Student: The target is the IS110 family transposase from Rhabdochlamydia, possibly just one domain of it.

Target sequence: MKHYIGLDVSMKRTFICVLNEQGKIVHEGSEKTDPDLLADDFSKRDFQEIVVGFESGCLSHYLVTGFRKRAIDPLCMDARKLSTILALKINKTDKNDARGIAEALRSGMYTSLISN

Starting antibody, heavy and light variable domains: VH: QVQLVQSGAEVKKPGASVKVSCKASGYISDSDRISWVRQAPGQGIEWMGWINLESGDTNYAQKVQGRVTMTTDRSTSTAYMDLRSLRSDDTAVYYCARSHKPSEPFVFDTGGMYVWGQGTTVTVSS VL: DVVMTQSPLSLPVTLGQPASISCRSSQSLLDSRDFSNLNWFQQRPGQSPRRLIYKASVRASGVPDRFSGSGSGTDFTLKISRVEAEDVGFYYCMQDLQDPYTFGGGTKVEIK

Residues are counted straight along each chain. All the structures here are modelled, and every outcome is a prediction of interface quality with no experiment behind it. The first mutation is heavy P105Y, in the CDR-H3 loop. True or false: this design and the starting antibody, which is the first running best, bind the target about equally?

Tutor: False; the P105Y design is predicted to bind worse, so the starting antibody stays the running best. Heavy Pro105 makes only slight contact with target Tyr110. Its replacement, Tyr105, packs against target Lys2 and Val51, but the modelled pose shifts. Heavy Glu104 loses its salt bridge with target Lys2, and heavy Phe106 leaves target Leu75 and Ile114 for Ile50. Perhaps a large aromatic ring in place of compact proline crowds its neighbours, so that its own new contacts cost more than they bring.

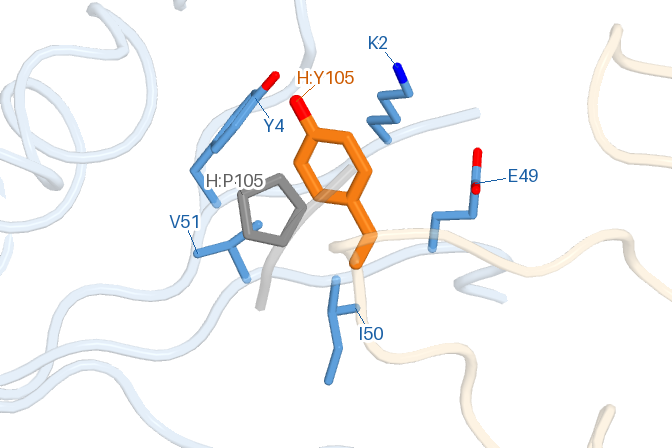
Heavy P105Y with target Lys2, Tyr4, Glu49, Ile50 and Val51; the old side chain is gray, the new one orange and the target's residues blue. Each close-up shows one of several predicted models, with close polar atoms joined by dashes; some don't hold up in repeat predictions, and the text doesn't count them.

Student: Next is a pair, heavy F108L/light V58I, again made on the starting antibody. One residue is in CDR-H3, the other in CDR-L2. Is this design a stronger or weaker binder than the running best?

Tutor: Weaker, and by a wide margin, according to the predictions; neither mutation is kept. Before the change, heavy Phe108 packs on target Ile50, Ala71 and Ile72, and its backbone hydrogen-bonds with the backbone of Ile50, which lies in a strand. Light Val58 packs on target Arg70 and Ala71. With both mutations, the model no longer settles on a trustworthy binding position, so there are no new contacts to read. Leucine lacks phenylalanine's ring and isoleucine is larger than valine, but the pair cannot show which change matters.

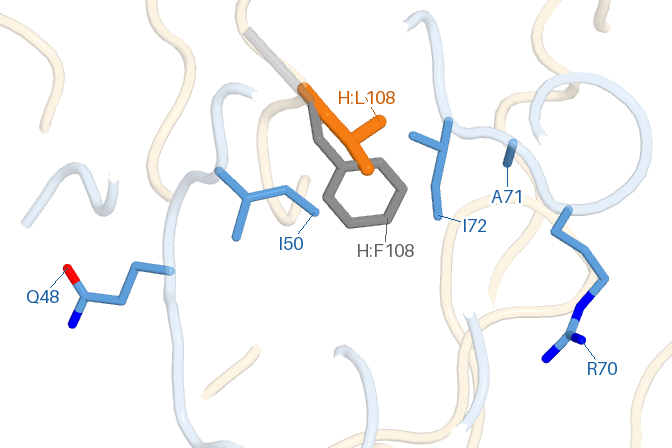
Heavy F108L with target Gln48, Ile50, Arg70, Ala71 and Ile72.

Student: Now heavy T110K, also in CDR-H3. Does the binder become less sticky toward the target?

Tutor: No, it is expected to become stickier, and T110K is carried forward into the running best. The local contacts hardly change: heavy Thr110 grazes target Gln48, and Lys110 grazes Phe47 and Gln48. Elsewhere, heavy Phe106 gains packing on target Pro74, while heavy Tyr114 loses its packing on Gln48. That is a thin explanation for the gain. A positive charge near acidic target Asp46 may help, though no salt bridge between them appears in this model.

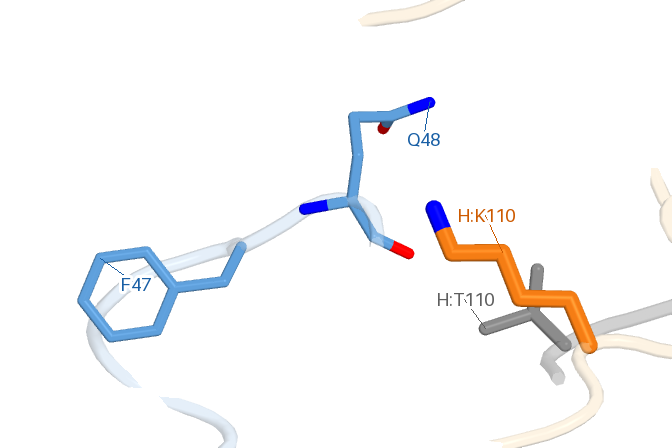
Heavy T110K with target Phe47 and Gln48.

Student: On top of T110K comes heavy Y114L/light F35Q. The first is in CDR-H3, the second in CDR-L1. What is the expected binding outcome relative to the running best?

Tutor: Likely impaired, and severely; the running best is unchanged. Heavy Tyr114 has only a slight contact with target Gln48 at this stage. Light Phe35 does more, packing on target Arg68, Ala71 and Asp73. The double mutant yields no reliable placement on the target. Swapping an aromatic ring for polar glutamine probably removes useful packing on the light-chain side, but Y114L came along with it, so the blame can't be assigned.

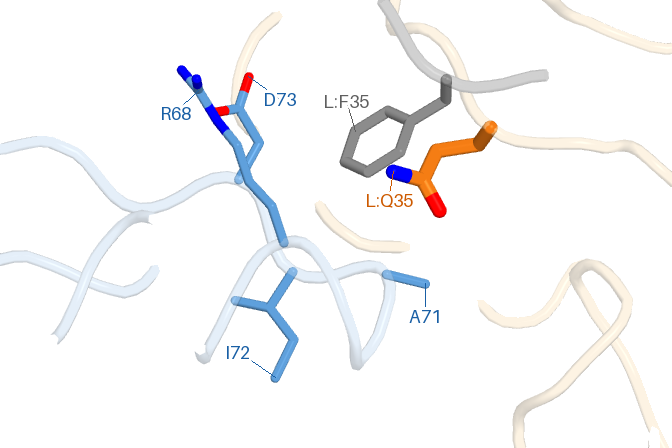
Light F35Q with target Arg68, Ala71, Ile72 and Asp73.

Student: Then heavy Y114G/light K55N, in CDR-H3 and CDR-L2. Is binding increased, decreased or unchanged?

Tutor: Decreased, and strongly, by prediction; both mutations are dropped. Light Asn55 packs on target Ala71 just as Lys55 does. Heavy Gly114 has no steady contact with the target, where Tyr114 at least brushes Gln48, and heavy Arg98 picks up a hydrogen bond to that same Gln48. These contacts don't account for so large a drop. Glycine has no side chain and may leave the loop too free, but that is only a guess, and the pair does not isolate it.

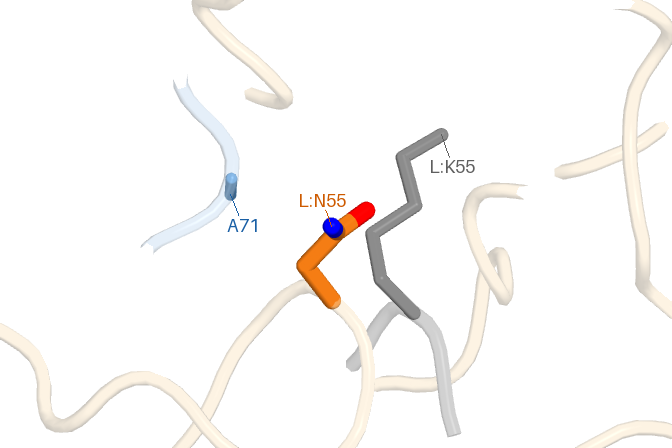
Light K55N with target Ala71.

Student: The next design has two CDR-H3 mutations, heavy R98Y/V107Y. True or false: it and the running best bind about equally?

Tutor: False; it is predicted to bind far worse, so the running best stands. On paper the new residues do well. Heavy Tyr98 hydrogen-bonds to target Gln48, which Arg98 only grazes, and heavy Tyr107 packs on target Lys2, Glu49 and Val51, where Val107 covers just Lys2 and Glu49. The losses are next door: heavy Glu104 gives up its salt bridge with Lys2, and heavy Phe106 its packing on Asp73 and Pro74. Two bulky tyrosines may disturb the loop, though which one does so is unknown.

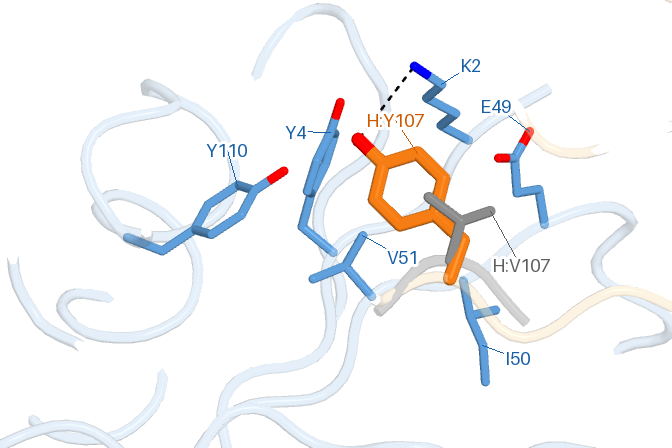
Heavy V107Y with target Lys2, Tyr4, Glu49, Ile50, Val51 and Tyr110.

Student: What about heavy F106Y/light V58P, in CDR-H3 and CDR-L2? Is this a stronger or weaker binder than the running best?

Tutor: Stronger, on the predictions, and both mutations join the running best. Heavy Phe106 packs on target Asp73, Pro74 and Leu75. Tyr106 keeps Asp73 and Leu75, gives up Pro74, and adds Tyr110 and Ile114. Light Pro58 packs on target Arg70 and Ala71, exactly as Val58 did, while light Arg33 loses its packing on Asp73. Tyrosine keeps the aromatic ring and adds a hydroxyl, which may suit this mixed surface, but the gain belongs to the pair.

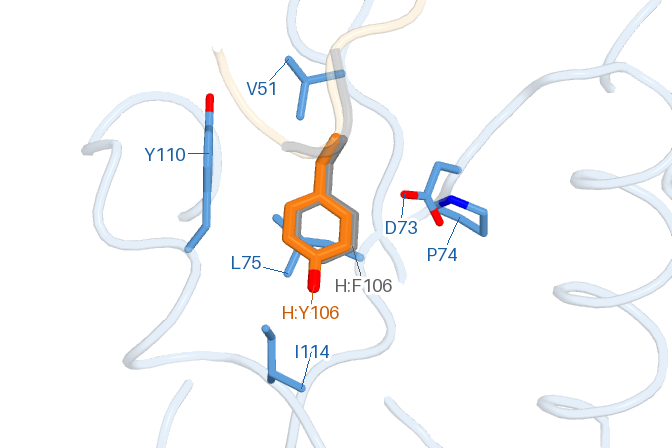
Heavy F106Y with target Val51, Asp73, Pro74, Leu75, Tyr110 and Ile114.

Student: Heavy D32W moves to CDR-H1. Does the binder become less sticky toward the target?

Tutor: Yes, less sticky, according to the model, so Asp32 is retained. Heavy Asp32 only skims target Gln48, whereas Trp32 forms a hydrogen bond with it. Light Arg33 also regains packing on target Asp73. Against that, heavy Pro102 loses its packing on target Glu49 and heavy Lys110 its packing on Gln48. Heavy Asp109 also ends up near Glu49, and repulsion between those two negative charges may be part of the cost.

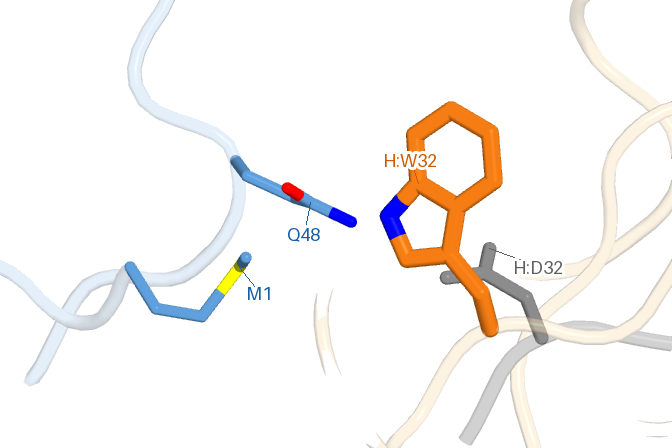
Heavy D32W with target Met1 and Gln48.

Student: Heavy F108L returns, this time with light D34Y in CDR-L1, on a running best that holds T110K, F106Y and V58P. What is the expected outcome?

Tutor: Likely improved relative to the running best, and both mutations are carried forward. Heavy Leu108 keeps the backbone-to-backbone hydrogen bond with target Ile50 and the packing on it, but loses the packing on Ala71 and Ile72 that Phe108 had. Light Tyr34 touches target Arg68 as lightly as Asp34 did. So the contacts don't explain the gain, and neither mutation can claim it. The result does show that Leu108 is compatible with a well-predicted interface in this setting.

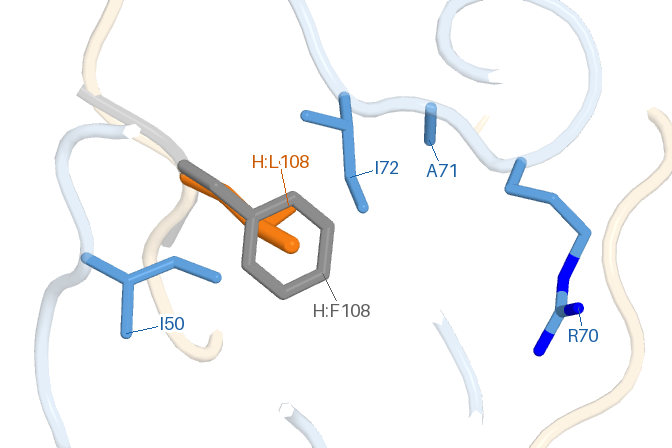
Heavy F108L with target Ile50, Arg70, Ala71 and Ile72.

Student: Now heavy D32T/H100R, in CDR-H1 and CDR-H3. Is binding increased, decreased or unchanged?

Tutor: Decreased, by a large predicted margin; neither mutation is kept. Heavy His100 hydrogen-bonds to target Gln48 and Glu49 and packs on both. Arg100 forms a salt bridge with Glu49 and packs on it, but no longer reaches Gln48. Heavy Thr32 has no steady contact. Heavy Glu104 trades its salt bridge with target Lys2 for a hydrogen bond to Tyr110. One salt bridge gained and another lost may leave little net benefit, though that falls short of explaining so big a drop.

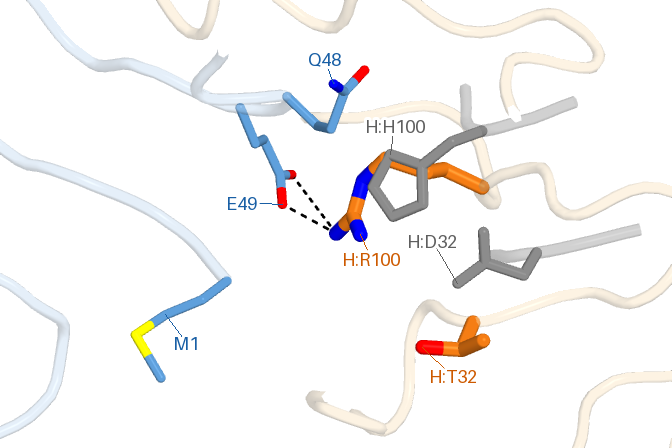
Heavy D32T/H100R with target Met1, Gln48 and Glu49.

Student: Light R33D/F35L changes two CDR-L1 residues. True or false: the design and the running best bind about equally?

Tutor: False; it is predicted to bind much worse, and the running best holds. Light Arg33 forms a salt bridge with target Asp73, packs on it, and hydrogen-bonds to Arg68 through its backbone, despite having a like charge close to Arg68. Light Phe35 packs on Arg68, Ala71 and Asp73. With both replaced, the model cannot place the binder with any assurance. Aspartate would bring a negative charge toward Asp73, a likely source of repulsion, but the smaller Leu35 may contribute too.

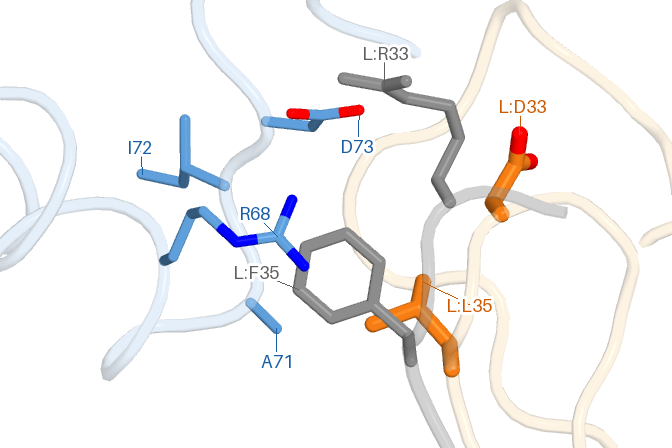
Light R33D/F35L with target Arg68, Ala71, Ile72 and Asp73.

Student: Heavy P102K is in CDR-H3. Stronger or weaker than the running best?

Tutor: Stronger, by prediction, and P102K is carried forward. Heavy Pro102 packs on target Glu49, while Lys102 has no steady contact at all. The visible changes are around it: heavy Ser103 hydrogen-bonds to Glu49, heavy Val107 packs on Lys2, and heavy Tyr114 hydrogen-bonds to Gln48. Heavy His100 loses its hydrogen bond to Glu49 and its packing on Gln48. A positive charge in the neighbourhood of acidic Glu49 may help even without direct contact.

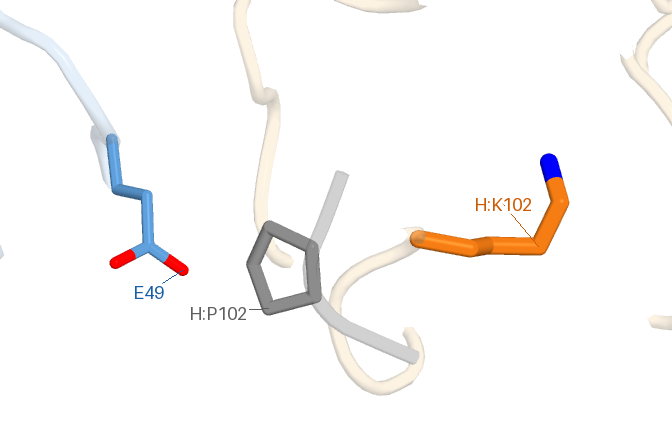
Heavy P102K with target Glu49.

Student: With light Y34F, in CDR-L1, does the binder become less sticky?

Tutor: No, it is predicted to be equally sticky, and the running best keeps Tyr34. Both Tyr34 and Phe34 only brush target Arg68. The two differ by one hydroxyl group, which seems to matter little here.

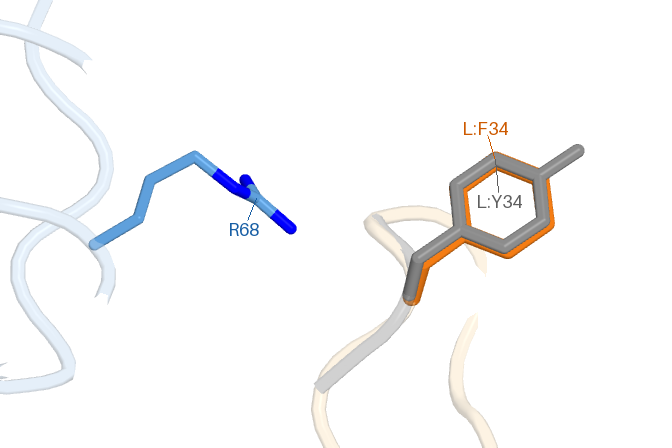
Light Y34F with target Arg68.

Student: And heavy L108H, back in CDR-H3?

Tutor: Likely comparable to the running best, which therefore keeps Leu108. His108 retains the backbone pairing with target Ile50 and the packing on Ile50 and Ala71. It adds packing on Ile72 and a side-chain hydrogen bond to the backbone of Ala71. Those extras bring no predicted gain, perhaps because giving up greasy leucine offsets them.

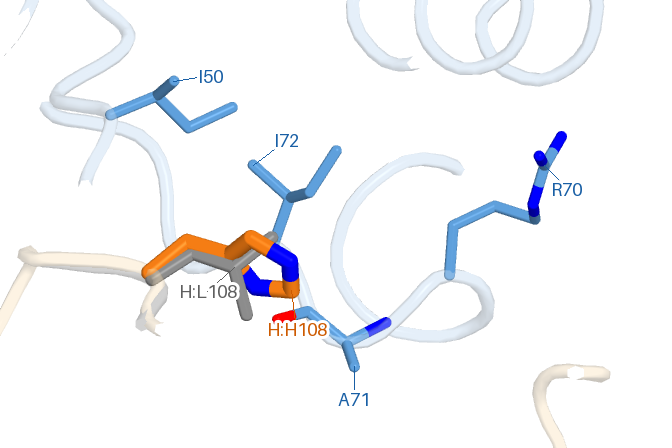
Heavy L108H with target Ile50, Arg70, Ala71 and Ile72.

Student: Which design is best overall, and what does this target want from a binder?

Tutor: The best is the one carrying heavy P102K/F106Y/F108L/T110K and light D34Y/V58P, predicted to bind far better than the starting antibody.

Final antibody, heavy and light variable domains: VH: QVQLVQSGAEVKKPGASVKVSCKASGYISDSDRISWVRQAPGQGIEWMGWINLESGDTNYAQKVQGRVTMTTDRSTSTAYMDLRSLRSDDTAVYYCARSHKKSEPYVLDKGGMYVWGQGTTVTVSS VL: DVVMTQSPLSLPVTLGQPASISCRSSQSLLDSRYFSNLNWFQQRPGQSPRRLIYKASPRASGVPDRFSGSGSGTDFTLKISRVEAEDVGFYYCMQDLQDPYTFGGGTKVEIK

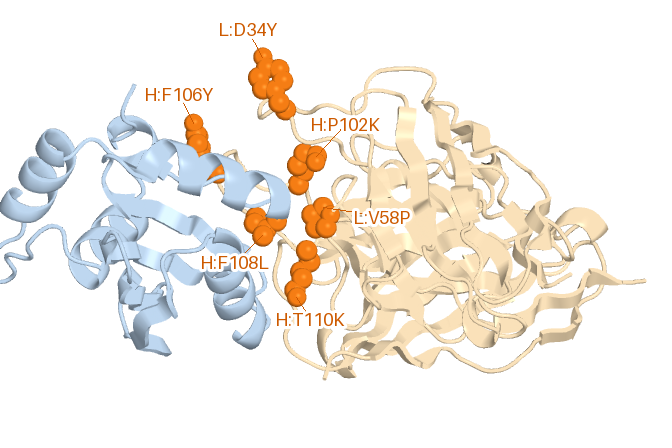
The whole final complex, with the target pale blue, the binder pale orange and the side chains that differ from the start shown as orange spheres.

Tutor: The predictions favor a CDR-H3 that lies along the target's strand at Glu49 to Val51, with the light chain covering Arg68 to Asp73. Heavy 108 needs a backbone pairing with Ile50; leucine and histidine do about equally well there, and phenylalanine also holds the pairing. Heavy 106 favors an aromatic residue facing Asp73, Leu75 and Ile114. An acid at heavy 104 suits Lys2, and all three designs that lose that salt bridge without losing the pose fare worse.

Positive charge looks welcome at heavy 110, where the final model shows Lys110 in a salt bridge with Asp46, and at heavy 102, near Glu49. On the light chain, Arg33 matches Asp73 and Phe35 supplies aromatic packing, while position 34 accepts tyrosine or phenylalanine. Proline at light 58 is compatible with the best design, though its own effect was never isolated.

As for what to avoid, tyrosine at heavy 105 and tryptophan at heavy 32 are each predicted to hurt on their own. More tentatively, because the mutations came in pairs, it seems wise to keep heavy Tyr114, Val107 and His100, and light Arg33 and Phe35. A new contact is not enough if it costs the neighbours theirs.